User: The target is a DUF2087 domain-containing protein from Streptomyces.

Target sequence: MSQNTDQPSAAARTHEPSDRTPRGVGDLFSGGRLVAIPRKAARREQLLAHLTETLFAPDREYSEPEVNDALRTVHEDCSALRRYLITSGHLTRTRDGSSYRRATTTR

Starting nanobody: QWQLVESGGGLVQAGGSLRLSCTASGFTFRFSSVGWYRQTAGNEREWVAFIPISGLTSYADSVKGRFTISRDNAKNTVYLQMNSLKPEDTAVYYCAARSLYYPGRSWGQGTPVTVSS

The two are predicted to dock like this:
């Protein structure tokens, strides 16, 4: 048997210094919904970049409810994802939180 | 990588309408976001319209009220209905899609639209 991946939650793995195999994030989804937010920072960054490009238009401003609605289509804890997207720099927002947009920096 | 095929471009007089189609093979649009973009010679590709998985559509200011993006998941197709066309809408139109399940963004080949005055 190859590697036993007893499907631990994404939160069970943090860093694997010798693992340099890049991969997509499709295995994090089931039925169009995110099963867990990865604890491993590199994996989580891949997810956040992917969600930004999948859920949000370029050069378009969103209200916070609109951001929440978009994120809720893939995860019930939309606030956690929103915070990650802001702190990672994938979304930017005004100081009062009235407007969000995709950051102009792209990957 | 999957394939996207645009169709429906052509020559139309100002004030007229066209409907562009973007059909995917190799993945489903149900779990994808799709955008329409356009490009004129010598210029950067300009975003036009976007339909995310949530269905909350977005439009560039230059096309709001005239263009409508829509999705038909049964046909695995996204449309751009372009009404009240202006000569300034003349461009090659591209669709691009990003699946929730697979990395990368896929582009179609483009479909030319010419709006004559």
């Amino acid at each position: 048997m190859s590697q036993n991946t007893d499907q631990p939650s994404a939160a069970a793995r943090t860093h694997e210094p010798s693992d340099r195999t890049p991969r997509g994030v499709g295995d994090l989804f089931s039925g169009g919904r995110l099963v867990a937010i990865p604890r491993k920072a590199a994996r989580r960054e891949q997810l956040l970049a992917h969600l930004t490009e999948t859920l949000f238009a370029p050069d378009r401003e969103y209200s916070e409810p609109e951001v929440n609605d978009a994120l809720r289509t893939v995860h019930e804890d939309c606030s956690a994802l929103r915070r990650y997207l802001i702190t990672s720099g994938h979304l930017t927002r005004t100081r009062d939180g009235s407007s969000y947009r995709r950051a102009t920096t792209t990957r | 990588q999957w394939q996207l095929v645009e169709s429906g471009g052509g020559l139309v007089q100002a004030g007229g309408s066209l409907r562009l189609s973007c059909t995917a093979s190799g993945f489903t649009f149900r779990f994808s976001s799709v955008g329409w973009y356009r490009q004129t010679a010598g210029n950067e590709r300009e975003w036009v319209a976007f339909i995310p998985i949530s269905g909350l559509t977005s439009y560039a200011d230059s096309v709001k009220g005239r263009f409508t993006i829509s999705r038909d998941n049964a046909k695995n197709t996204v449309y751009l209905q372009m009404n009240s066309l202006k000569p300034e809408d003349t461009a090659v139109y591209y669709c691009a899609a990003r699946s929730l399940y697979y990395p990368g963004r896929s582009w179609g080949q483009g479909t030319p639209v010419t709006v004559s005055s």

All structures and binding changes here are computational predictions, not observations.

What happens if the binder takes R98Y and L100F, both in CDR3?

Expert: This mutant underperforms the starting design in silico. Tyr98 still lies against the target's His50 and Glu53 but cannot keep arginine's salt bridge to Glu53. Phe100 stays on target Phe29 while giving up leucine's contacts with Gly32 and Val74, and the binder shifts. Either replacement could be responsible, and the starting design remains the template.

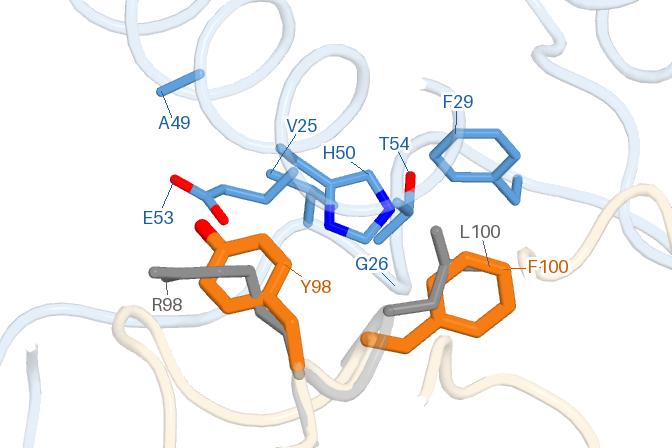
R98Y and L100F near target Phe29, His50 and Glu53, with the old binder overlaid on the new pose, old side chains gray, new ones orange and target residues blue. Here and below, any dashes link polar atoms that lie close in one sampled model; the description keeps to bonds found in a majority of the models.

User: What about F31G in CDR1?

Expert: It comes out behind in the prediction. The binder's Phe31 rests on target Gly31 and Gly32, whereas glycine makes no lasting contact. The binder also moves, and CDR3 trades its backbone hydrogen bonds to target His50 for others to Val25 and Gly26. Glycine's flexibility may matter more than the missing ring.

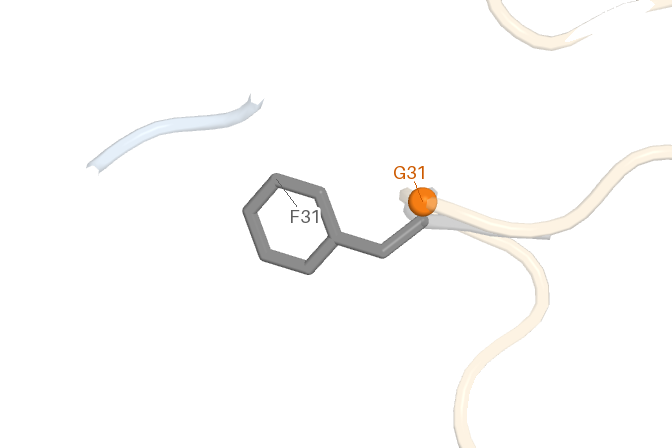
F31G, with the old binder overlaid on the new pose.

User: And P52Q in CDR2 with Y101Q in CDR3?

Expert: The pair is predicted to be damaging. Gln52 keeps proline's contact with target Leu55 and adds a hydrogen bond to its backbone. However, Tyr101 lies against target Phe29 and hydrogen-bonds to the backbone of Gly26, Gly31 and Gly32, a patch that Gln101 only grazes in the altered pose. That loss is the likelier cause, though it is not isolated.

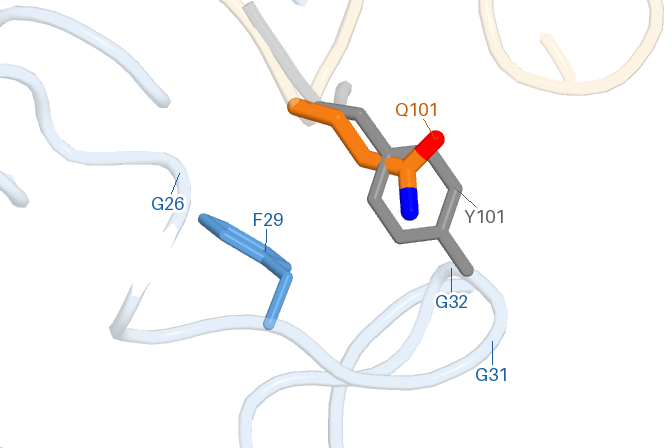
Y101Q beside target Gly26, Phe29, Gly31 and Gly32, with the old binder overlaid on the new pose.

User: How do I53L in CDR2 and Y102R in CDR3 fare?

Expert: Together they outperform the template in silico, so this mutant takes its place. Ile53 only brushes target Thr54, and Leu53 sits just as lightly against Thr54, Thr73 and Val74. Binder residue 102 hardly reaches target His50 as either tyrosine or arginine. These marginal contacts do not explain the gain.

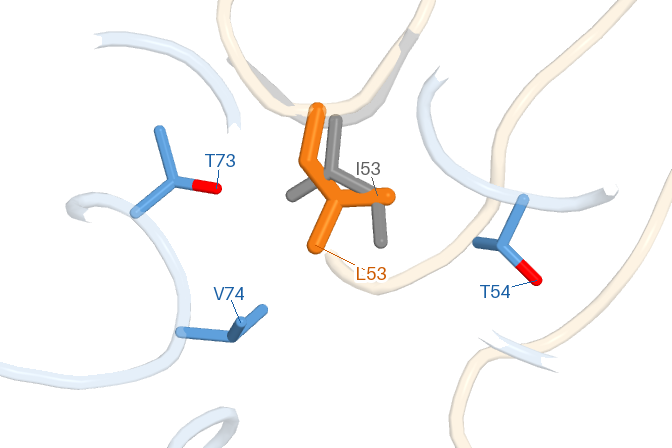
I53L near target Thr54, Thr73 and Val74.

User: What does S54G in CDR2 do to that template?

Expert: It is predicted to be advantageous and is carried forward. The binder's Ser54 leans on target Ala70, while Gly54 merely skims Thr73, and nearby contacts with target Leu55 and Tyr62 disappear. Added packing is therefore no explanation. Perhaps glycine lets the loop turn with less strain.

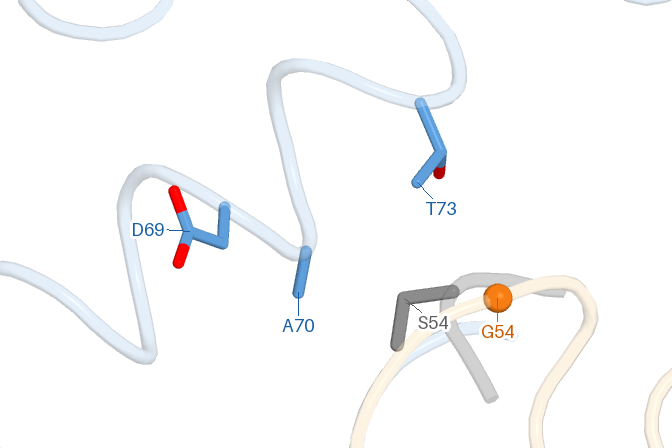
S54G near target Asp69, Ala70 and Thr73.

User: Suppose the binder gets T57Q in CDR2 along with Y101S.

Expert: That mutant comes out far behind in the prediction. Binder residue 57 scarcely meets target Arg60 either way. Ser101, however, loses tyrosine's packing on target Phe29 and its hydrogen bonds to the surrounding glycines, and the binder's Ser33 and Ser99 lose hydrogen bonds too. Serine is probably too short to span this patch.

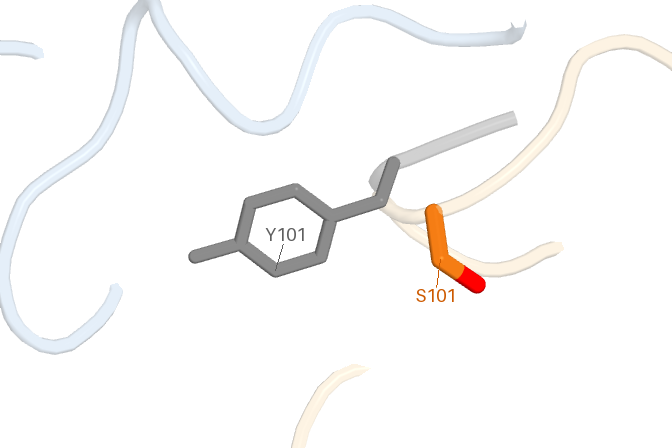
Y101S, with the old binder overlaid on the new pose.

User: What about Y101E alone?

Expert: It underperforms in silico. Glu101 still touches target Phe29 and hydrogen-bonds to the backbone of Gly31 and Gly32, but the main-chain bond to Gly26 is gone. This replacement isolates the position, and suggests that reach and polarity cannot fully stand in for tyrosine's ring.

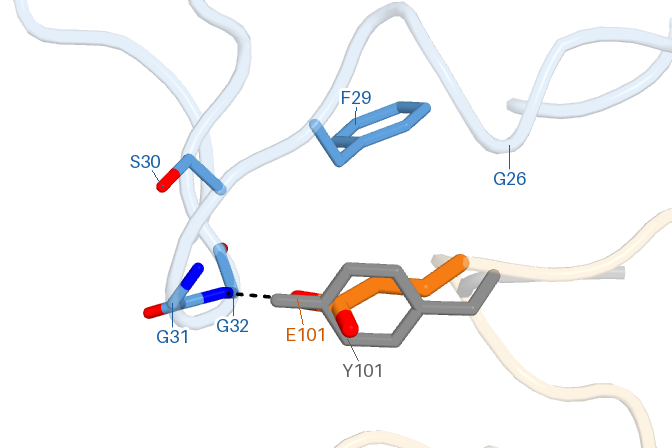
Y101E among target Gly26, Phe29, Gly31 and Gly32.

User: And Y101M?

Expert: Methionine is also predicted to be damaging. It preserves the contact with target Phe29 but none of the hydrogen bonds to Gly26, Gly31 or Gly32. Tyrosine seems to suit this spot by offering both a flat face for packing and a hydroxyl for exposed backbone.

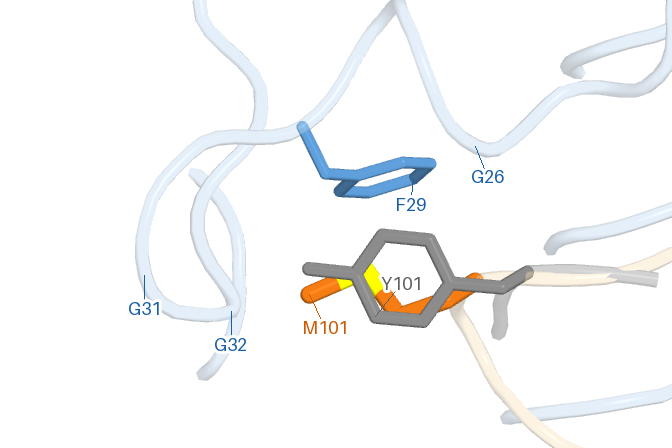
Y101M near target Gly26, Phe29, Gly31 and Gly32, with the old binder overlaid on the new pose.

User: How does S33H in CDR1 turn out?

Expert: It underperforms by a wide margin in silico. The binder's Ser33 sits against target Thr54 and hydrogen-bonds to its backbone. With histidine, the binder cannot be placed reliably, so there are no new contacts to read. The ring may be too bulky for so close an approach.

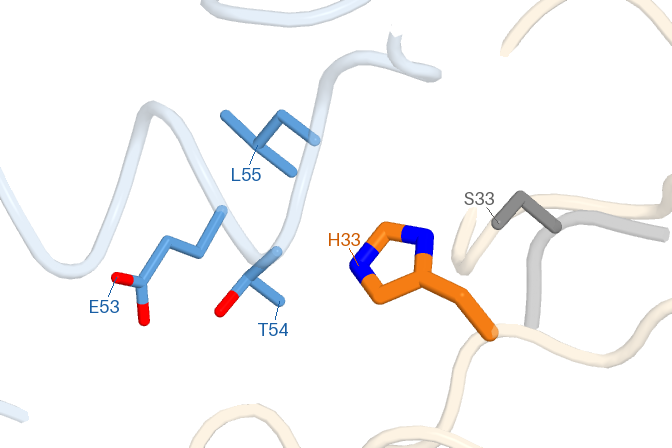
S33H beside target Glu53, Thr54 and Leu55.

User: What if S33D is combined with Y101T?

Expert: The combination is predicted to be severely damaging, and it yields no dependable binding arrangement. It alters both the serine facing target Thr54 and the tyrosine facing target Phe29. Aspartate could put charge near backbone oxygens, and threonine probably lacks tyrosine's reach, but their effects cannot be separated.

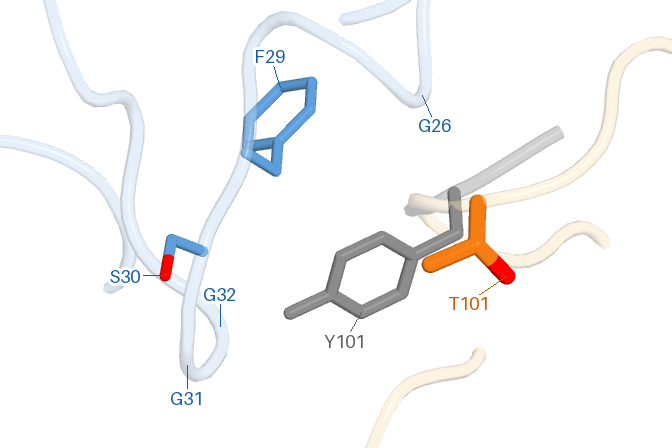
Y101T near target Gly26, Phe29 and Gly32, with the mutant overlaid on the earlier pose.

User: What do F31T and R98N do together?

Expert: They are predicted to be tolerated, with no real change, so the template stays. Thr31 loses phenylalanine's contacts with target Gly31 and Gly32. Asn98 still touches target Glu53 and Thr54 without arginine's salt bridge, but the binder's Arg105 now pairs with Glu53, despite coming near its own Arg102. That substitute bridge may compensate.

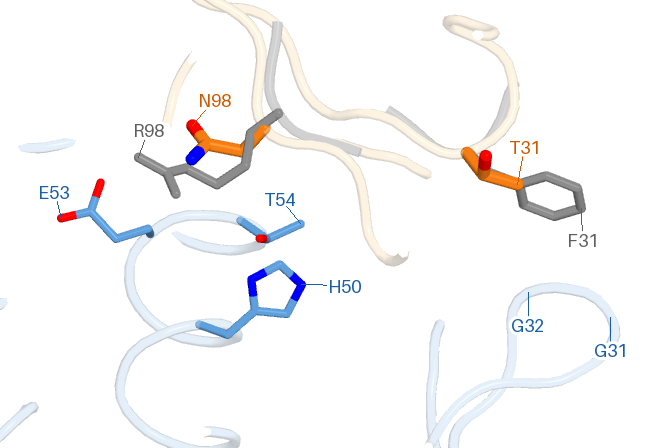
F31T and R98N with target Gly31, Gly32, Glu53 and Thr54.

User: And S33N with L100Y?

Expert: This mutant falls far behind in the prediction, with no trustworthy pose. In the template, Ser33 fits against target Thr54, and Leu100 nestles among target Phe29, Gly32 and Val74. Both replacements are larger, so crowding at either site is plausible.

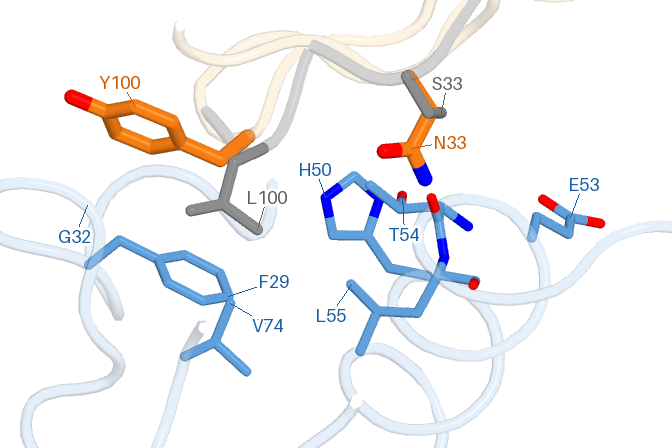
S33N and L100Y near target Phe29, Thr54 and Val74, with the mutant overlaid on the earlier pose.

User: What is the effect of P52E?

Expert: It comes out about level in the prediction and is not kept. The template's Pro52 only grazes target Leu55, while Glu52 packs against it, and the backbone of binder Thr57 gains a hydrogen bond to target Arg60. The cost of placing a charge beside leucine may offset those additions.

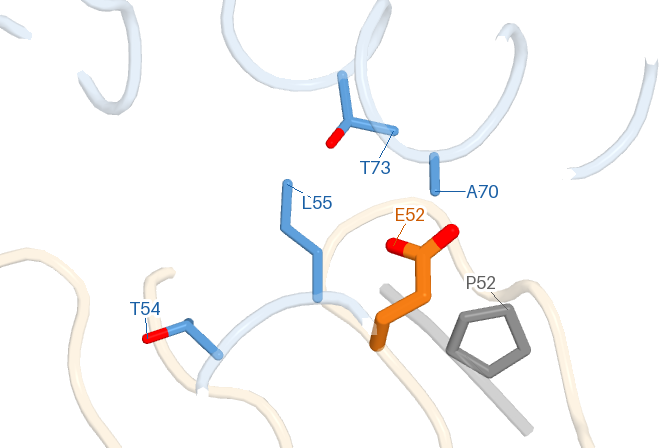
P52E near target Thr54, Leu55, Ala70 and Thr73.

User: How about S58N in CDR2 with R98L?

Expert: The pair underperforms heavily in silico. Asn58 touches target Arg60 but loses serine's hydrogen bond to it. Leu98 lies on target His50, Glu53 and Thr54 without a salt bridge, and no substitute appears. The binder shifts, and its Leu100 leaves target Val74. Either lost polar interaction could contribute.

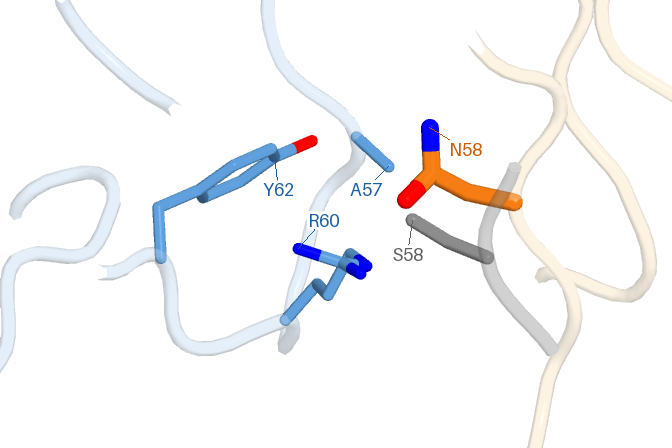
S58N beside target Ala57, Arg60 and Tyr62.

User: And S58E by itself?

Expert: It is predicted to be strongly damaging. Glu58 exchanges serine's hydrogen bond to target Arg60 for a salt bridge and also reaches Ala57 and Tyr62. Those contacts look attractive, but the pose changes, suggesting that making room for a longer side chain spoils the overall fit.

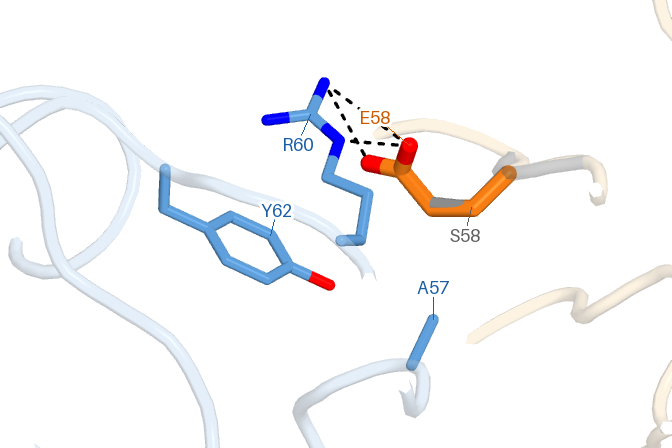
S58E near target Ala57, Arg60 and Tyr62, with the old binder overlaid on the new pose.

User: What happens with F50I in CDR2 and P103L in CDR3?

Expert: This mutant comes out ahead in the prediction and becomes the template. Where Pro103 touches target Gly24, Leu103 reaches target Val25, Gln46 and His50. Ile50 meets target Pro58, and as the binder resettles, its Pro52 takes over Phe50's place on target Leu55, Phe56 and Ala57. The new packing may outweigh the hydrogen bonds lost by binder Ser33 and Ser58, though neither replacement can be credited alone.

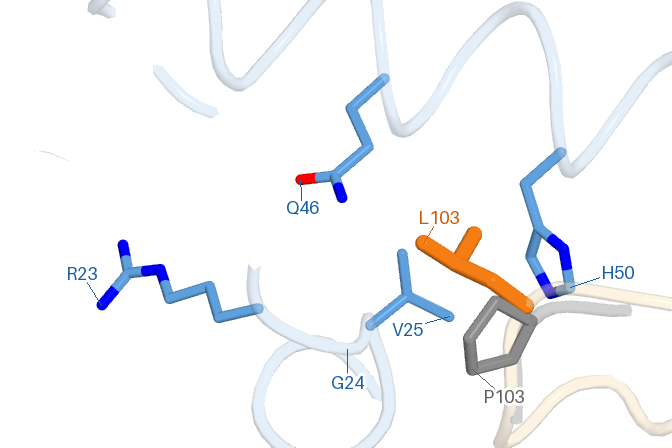
P103L near target Gly24, Val25, Gln46 and His50.

User: What about G54M with L103G?

Expert: That mutant greatly underperforms in silico, and its placement is uncertain. Glycine at 103 removes the side chain that meets target Val25, Gln46 and His50. Methionine adds bulk where binder Gly54 skims target Thr54, Leu55, Ala70 and Thr73. Lost packing, crowding or both could be responsible.

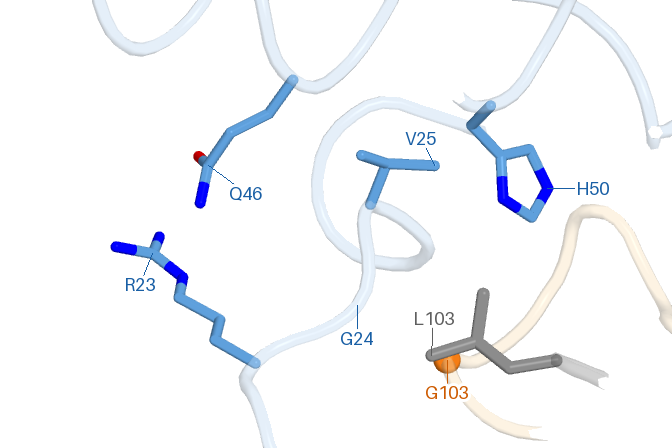
L103G near target Gly24, Val25, Gln46 and His50.

User: Which design is best overall?

Expert: The one carrying F50I, I53L, S54G, Y102R and P103L. It comes out far ahead of the start in the prediction, with a confidently modelled interface.

Final sequence: QWQLVESGGGLVQAGGSLRLSCTASGFTFRFSSVGWYRQTAGNEREWVAIIPLGGLTSYADSVKGRFTISRDNAKNTVYLQMNSLKPEDTAVYYCAARSLYRLGRSWGQGTPVTVSS

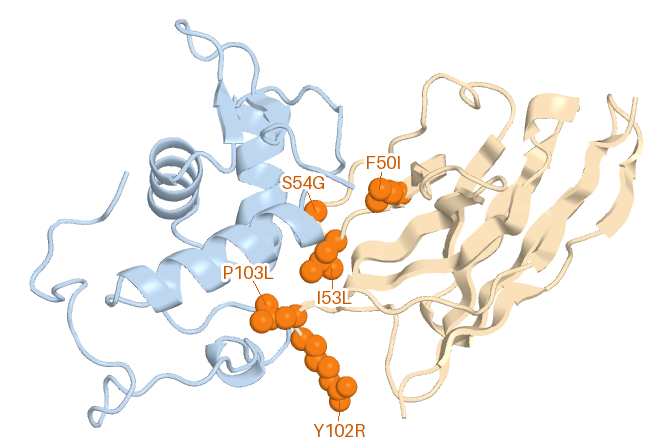
The final complex, with the target pale blue, the binder pale orange and side chains that differ from the start as orange spheres.

User: What does this target want from a binder?

Expert: The predictions favor a CDR3 that combines hydrophobic packing with backbone hydrogen bonds. Tyr101 has the clearest support, covering target Phe29 and bonding to the nearby glycines. Beside it, Leu100 contacts target Phe29 and Val74, Leu103 reaches target Val25, Gln46 and His50, and the loop's backbone bonds to that histidine. A positive partner for target Glu53, here Arg98, also seems useful. The evidence for binder positions 98, 100 and 103 comes only from paired replacements.

Along the target's stretch from Thr54 to Pro58, the favored design packs with Trp47, Ile50, Pro52 and Leu53, and keeps small residues at binder positions 33, 54 and 58: serine, glycine and serine. The predictions argue against enlarging those three, replacing Tyr101 or putting glycine at binder position 31. They also favor overall fit above any single added contact, since even a new salt bridge can accompany a large loss in predicted binding.